# Minibinder variants against chromosomal protein MC1

Target, chromosomal protein MC1: MSEKKYFVLMENGKDTSTVYHNKQPRQAALKAANKGHKDIRLRERGTDKVHVFTGQRNQVPKPASAPAWLKGDTVWKANVSKVGIERL

Starting binder: SQYSEEALNEDTADDLLDFTMDVLGPESEEVTVFMQAFLEAEEAGDFRKFFRLLRSQAREDPEFRREFLRFIQ

A model of the two together, with the target as the first chain:
């Protein structure tokens, strides 16, 4: 299994305070998309390598397996698409 | 253990969410539910329900249970 990396979420060409710790940048991108981010730029900490994704989240019917304390009839479902790699 | 119902905070709950992605797959129905539960726990500032949800998954799924117990040890 690959080791986890730190991915810094970027906005407007600058690092934000949000850092994800995941094995793959796609996992971090899904967390970002689930919070509503659409243009997802994740810099591997300590490098100039930026993973770029597009993201969306949509409300989907709440699965029957979901616990009753989750409110409402829907949950968010995040999806991401890899755009590429950029170097700073 | 930093991975207990009483000790869980945003950082350790995030570790657990990541663990569920590794074991079940990041796009699985279960992880979709766990991600929603994590968001609600983060908004509430209370991760006890999130932990209980994972424990419930462990009760229902022997393979998940084995990995879960190893992880929180």
């Amino acid at each position: 299994m690959s080791e986890k990396k730190y991915f810094v979420l970027m906005e407007n060409g600058k690092d934000t305070s949000t850092v994800y710790h995941n094995k793959q940048p796609r996992q971090a991108a899904l967390k970002a998309a689930n919070k509503g981010h659409k243009d997802i730029r994740l810099r591997e900490r300590g490098t100039d390598k930026v993973h770029v994704f597009t993201g969306q989240r949509n409300q989907v019917p709440k699965p029957a397996s979901a616990p009753a304390w989750l409110k409402g009839d829907t949950v968010w479902k995040a999806n991401v698409s890899k755009v590429g790699i950029e170097r700073l | 253990s930093q991975y207990s119902e009483e000790a869980l905070n945003e950082d350790t709950a995030d570790d657990l969410l990541d663990f569920t992605m590794d074991v079940l797959g990041p796009e699985s129905e279960e992880v979709t539910v766990f991600m929603q539960a994590f968001l609600e726990a983060e908004e509430a500032g209370d991760f006890r329900k999130f932990f209980r949800l994972l424990r419930s998954q462990a009760r229902e799924d022997p393979e998940f249970r084995r990995e879960f117990l190893r992880f929180i040890q």

All structures and effects on binding described here come from computation, not experiment.

## M35R + L53I

The model predicts impaired binding for M35R + L53I. On binder helix 2, arginine rests against target N34 as methionine does. On helix 3, isoleucine keeps leucine's contact with target P67 but loses W69. The two swaps cannot be judged separately, and the starting design remains the baseline.

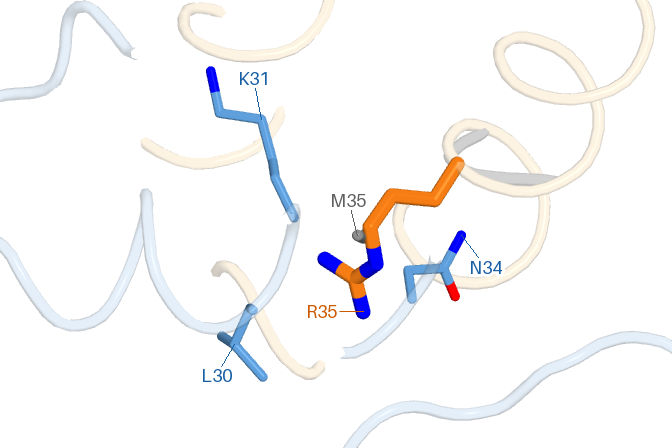
M35R near target L30, K31 and N34, with the old side chain gray, the new one orange and target residues blue. Throughout, dashed lines are the polar contacts of just the one model drawn; some don't hold up in repeat predictions, and the text doesn't count them.

## T32Q

Relative to the baseline, predicted binding deteriorates with T32Q. The helix 2 threonine hydrogen-bonds to target K77, whereas the longer glutamine only lies against V75 and K77. A short polar group may fit better here, and T32 stays.

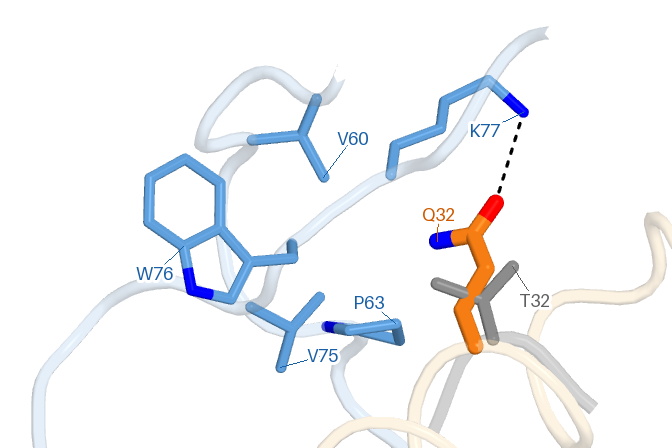
T32Q beside target V75, W76 and K77.

## L53F

L53F leaves the binder's modelled hold about as it was. Phenylalanine touches target P67 but, unlike leucine, misses W69. That contact appears dispensable when a ring takes this position, but the swap offers no advantage and is not kept.

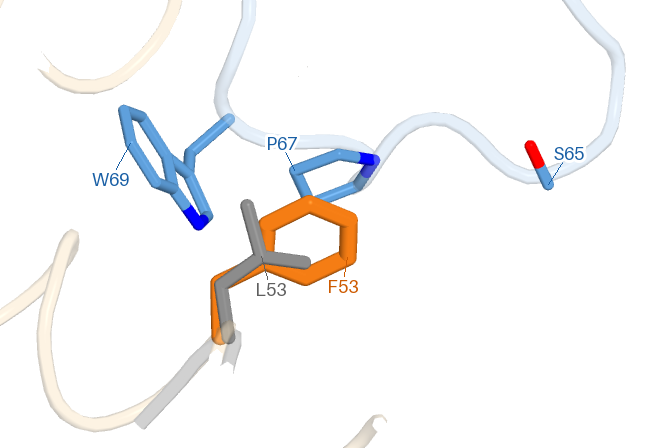
L53F with target S65, P67 and W69.

## E40D

With E40D, predicted affinity holds. The helix 2 glutamate leans on target L70, which the shorter aspartate only grazes. Binder Q36 also loses touch with L70, suggesting that this packing contributes little. The baseline is unchanged.

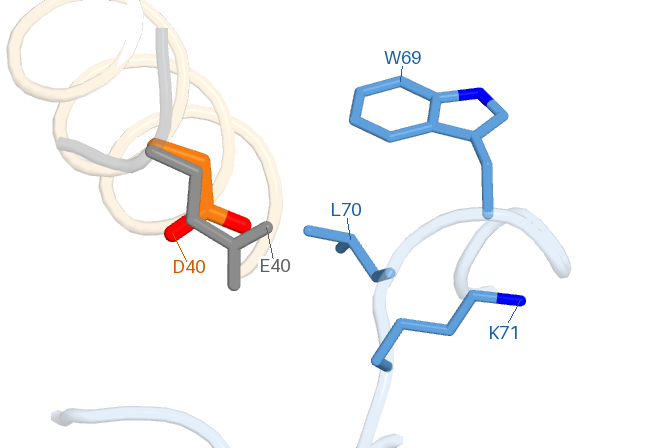
E40D near target W69, L70 and K71.

## E40N

E40N is likely neutral for binding. Asparagine, like aspartate, scarcely reaches target L70, and it also removes the negative charge. Neither length nor charge seems critical at this position, and E40 is retained.

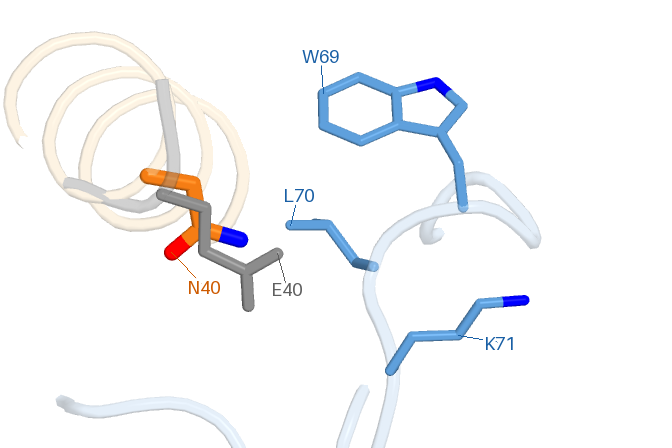
E40N alongside target W69, L70 and K71.

## K49F + L53W

K49F + L53W comes out as a heavy loser for predicted binding. Phenylalanine takes over lysine's contact with target W69, while tryptophan touches P67 without reaching W69. Binder E29 also loses its hydrogen bond to target S65. Two bulky rings on helix 3 may crowd this target loop, though neither can be blamed individually. Both are dropped.

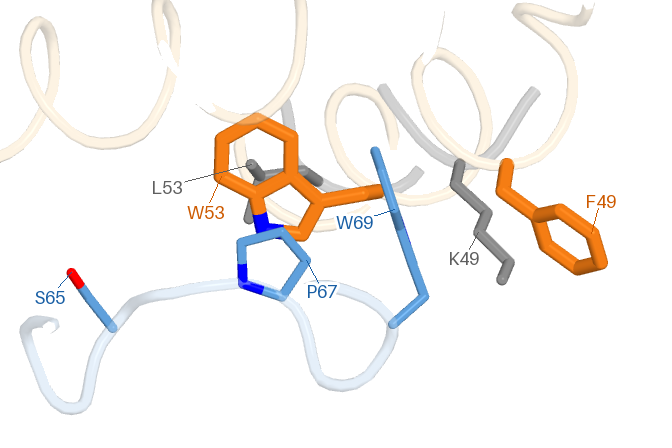
K49F + L53W with target S65, P67 and W69.

## E40I + E42L

Modelled binding is essentially unaltered by E40I + E42L. On helix 2, position 40 switches from target L70 to W69, and leucine at 42 gives up the salt bridge to target K35. Binder D22 and L39 stop packing against target K23 and K35, respectively, and binder E29 loses its bond to target S65. The contacts do not explain why these losses cost so little. The pair is not adopted.

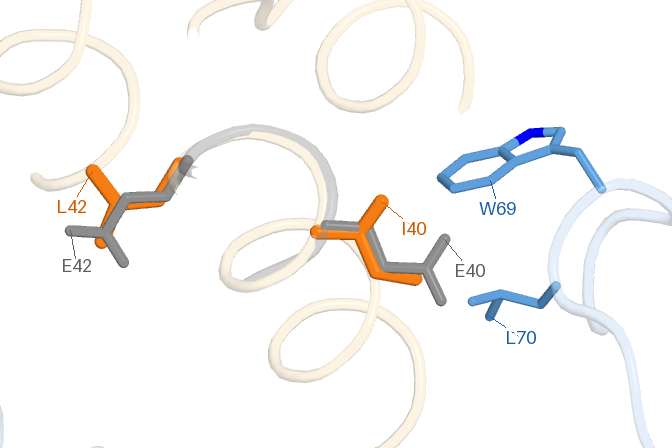
E40I + E42L near target W69 and L70, with the old binder superimposed on the new pose.

## E42F

Predicted binding persists at about the baseline level with E42F. The salt bridge to target K35 gives way to a ring resting on that lysine. Binder D14 gains packing against target K31, while binder D18 and the M35 backbone gain hydrogen bonds to target Q27 and N34, respectively. These bring no net benefit, so E42 stays.

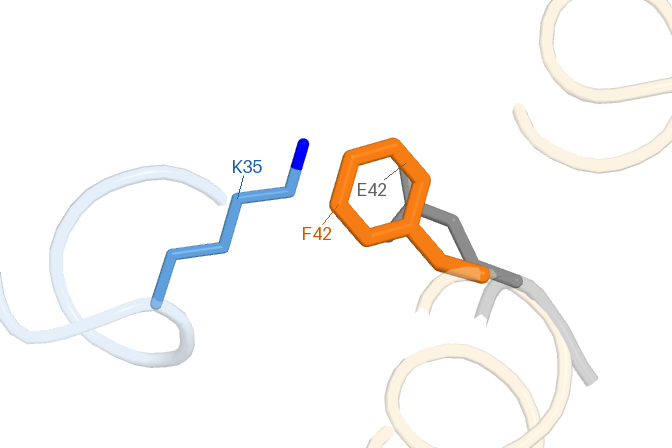
E42F next to target K35.

## Q36T + E60R

Q36T + E60R tightens the binder's predicted hold. On helix 2, threonine preserves glutamine's packing on target V75 and its hydrogen bond to the W76 backbone, while letting go of L70. On helix 3, arginine brushes target S65, where glutamate has no lasting contact.

Nearby, binder M35 gains packing on target K31 and a backbone hydrogen bond to N34, and binder L39 also reaches target N34. Binder D18 loses its salt bridge to target K4. The shorter threonine may let helix 2 settle closer, but neither swap is tested alone. This variant becomes the baseline.

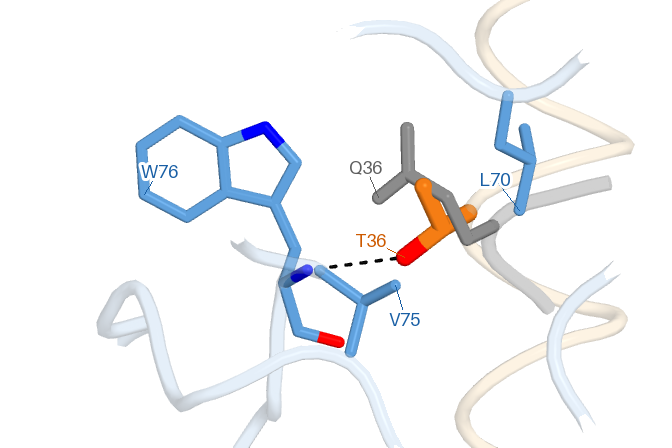
Q36T with target L70, V75 and W76.

## E42S

Computed affinity holds after E42S. Serine has no stable contact with the target, but binder E10 picks up a salt bridge to target K35, possibly replacing the one lost from E42. The swap is not carried forward.

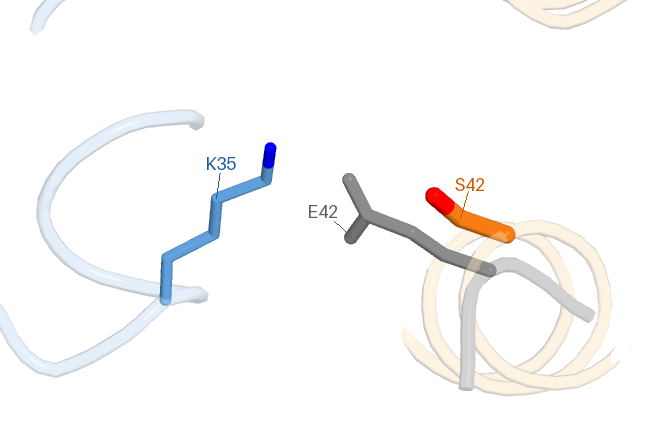
E42S near target K35.

## L39Y

L39Y is likely detrimental to binding. In the baseline, this helix 2 leucine nestles against target N34, K35 and W76, and tyrosine loses W76. Binder M35 also loses its packing on target L30 and its backbone bond to N34. Binder D18 and the E27 backbone regain links to target K4 and K77, respectively, apparently without compensating. The ring may be too large for this spot, and L39 stays.

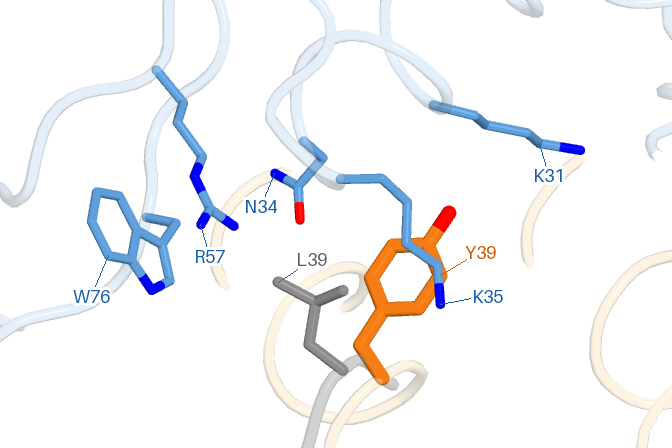
L39Y among target K31, N34, K35, R57 and W76.

## V33A + R60L

V33A + R60L is a major loser in predicted binding. The helix 2 valine covers target P63 and A66, while alanine reaches only A66. Leucine at 60 loses arginine's faint contact with target S65, and binder M35 comes away from target K31. Reduced hydrophobic packing at 33 is a plausible cause, although the charge removed at 60 could also matter. Neither swap is kept.

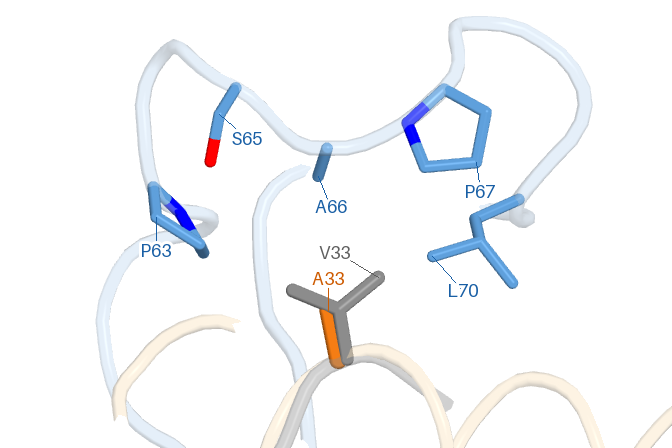
V33A facing target P63, S65, A66, P67 and L70.

## E29Y

The model gives weaker binding for E29Y. Early in helix 2, glutamate lies against target P63 and hydrogen-bonds to S65. Tyrosine loses the bond and only skims P63, suggesting that a rigid ring cannot follow this loop as the flexible glutamate does. The baseline stands.

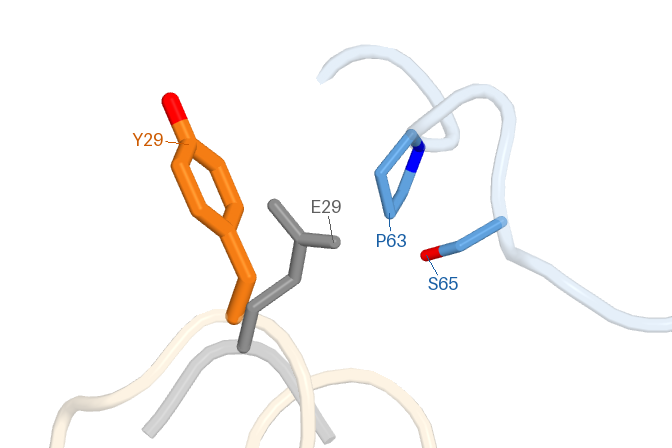
E29Y beside target P63 and S65.

## D18N

Predicted binding improves over the baseline with D18N. The helix 1 aspartate has a hydrogen bond to target N22 and a salt bridge to K31. Asparagine hydrogen-bonds to both and adds the target H21 backbone, although binder M35 loses its backbone bond to target N34. A neutral group that both donates and accepts hydrogen bonds seems to suit this site better than a carboxylate. D18N joins the baseline.

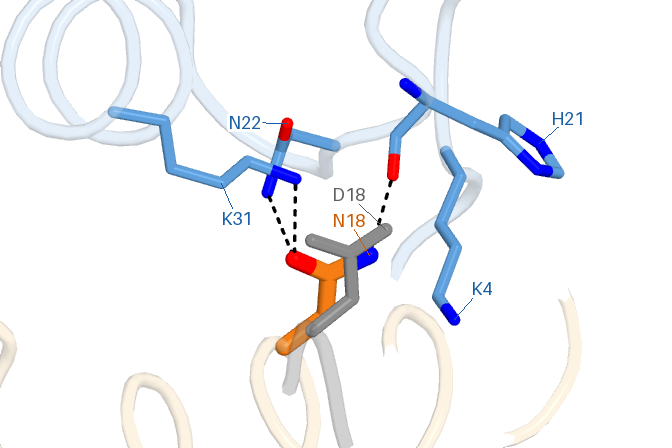
D18N with target K4, H21, N22 and K31.

## L53Y

L53Y leaves the computed grip roughly where it was. Tyrosine keeps target P67 and trades W69 for packing on A66 and a hydrogen bond to the S65 backbone. The exchange appears even, so L53 remains.

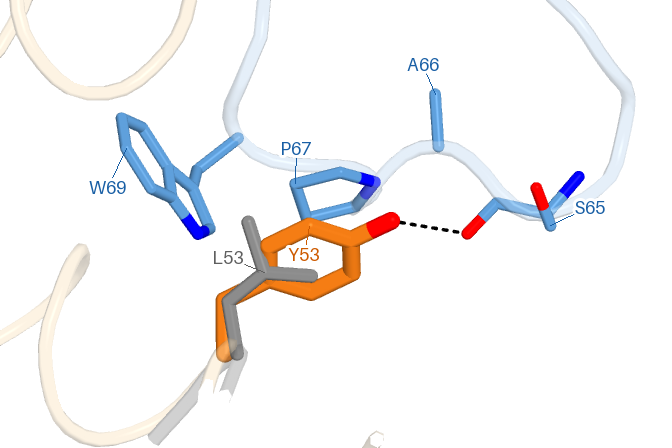
L53Y along target S65, A66, P67 and W69.

## D14M + L17I

With D14M + L17I on helix 1, predicted affinity falls sharply. Methionine replaces the salt bridge to target K31 with simple packing, while isoleucine, like leucine, hardly meets K31. Binder D22 loses its salt bridge and packing with target K23, and binder M35 loses target L30. Removing an acidic partner for K31 may unsettle the helix, but the variant does not separate this from L17I. Both swaps are discarded.

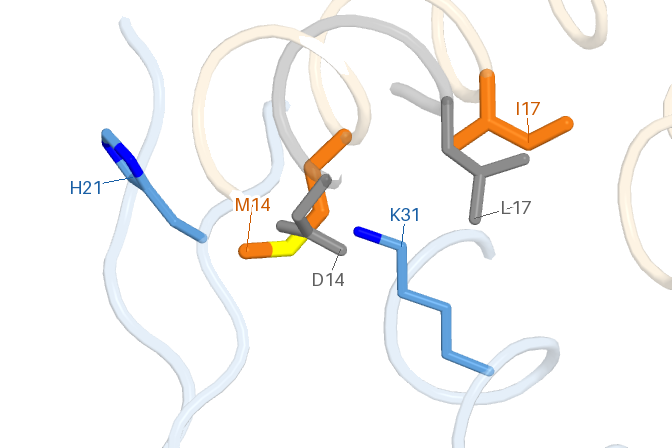
D14M + L17I near target H21 and K31.

## N18S

N18S is expected to benefit binding. Serine keeps asparagine's hydrogen bonds to target N22, K31 and the H21 backbone. Its smaller size may draw helix 1 closer: binder D14 and D15 now hydrogen-bond to the backbone and side chain of target H21, respectively, and binder L17 settles against target K31. Binder P26 loses contact with target L30. N18S is kept.

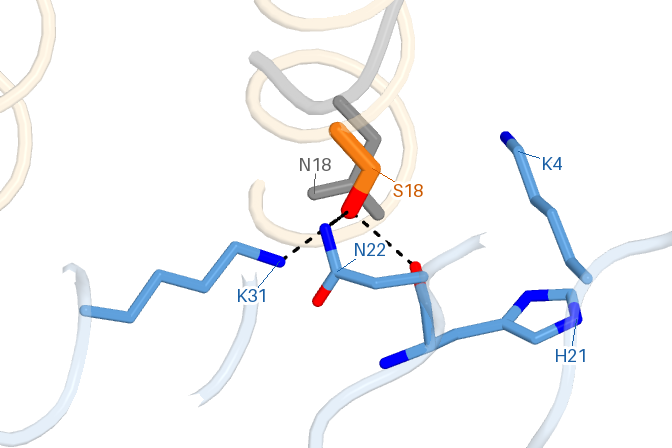
N18S with target K4, H21, N22 and K31.

## Resulting design

The best design carries D18S + Q36T + E60R. It is predicted to bind far better than the starting binder, with a confidently modelled interface.

Final binder: SQYSEEALNEDTADDLLSFTMDVLGPESEEVTVFMTAFLEAEEAGDFRKFFRLLRSQARRDPEFRREFLRFIQ

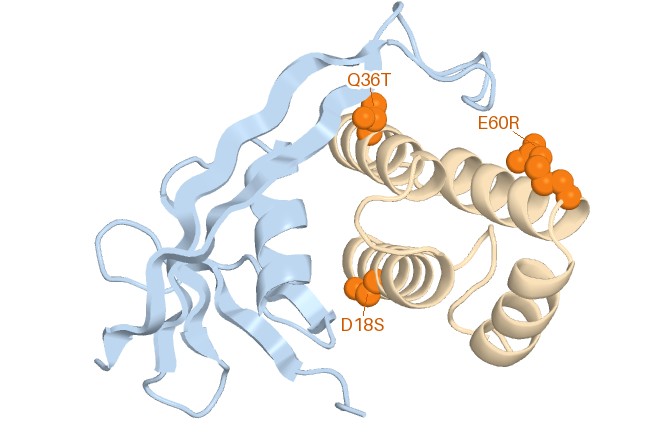
The final complex, with the target pale blue, the binder pale orange and side chains that differ from the start as orange spheres.

## What MC1 wants from a binder

On binder helix 1, the predictions favor a small, neutral hydrogen-bonding residue at 18, facing target H21, N22 and K31. Serine does best, followed by asparagine and then aspartate. They also support keeping the acidic D14 opposite target K31, although it is only changed together with L17.

On helix 2, they favor glutamate at 29 against target P63 and S65, threonine at 32 beside target K77, and leucine at 39 near target K35. Evidence from paired swaps supports valine at 33 over target P63 and A66, and threonine at 36 against target V75 and W76, accompanied by arginine at 60.

Binder positions 40 and 42 tolerate varied side chains, and 53 accepts leucine, phenylalanine or tyrosine against target P67, all with little predicted change. The models disfavor tyrosine at 29 or 39, glutamine at 32, and the pairs M35R + L53I, K49F + L53W, V33A + R60L and D14M + L17I. Overall, they favor compact side chains that preserve hydrogen bonds, and no added aromatic ring improves predicted binding.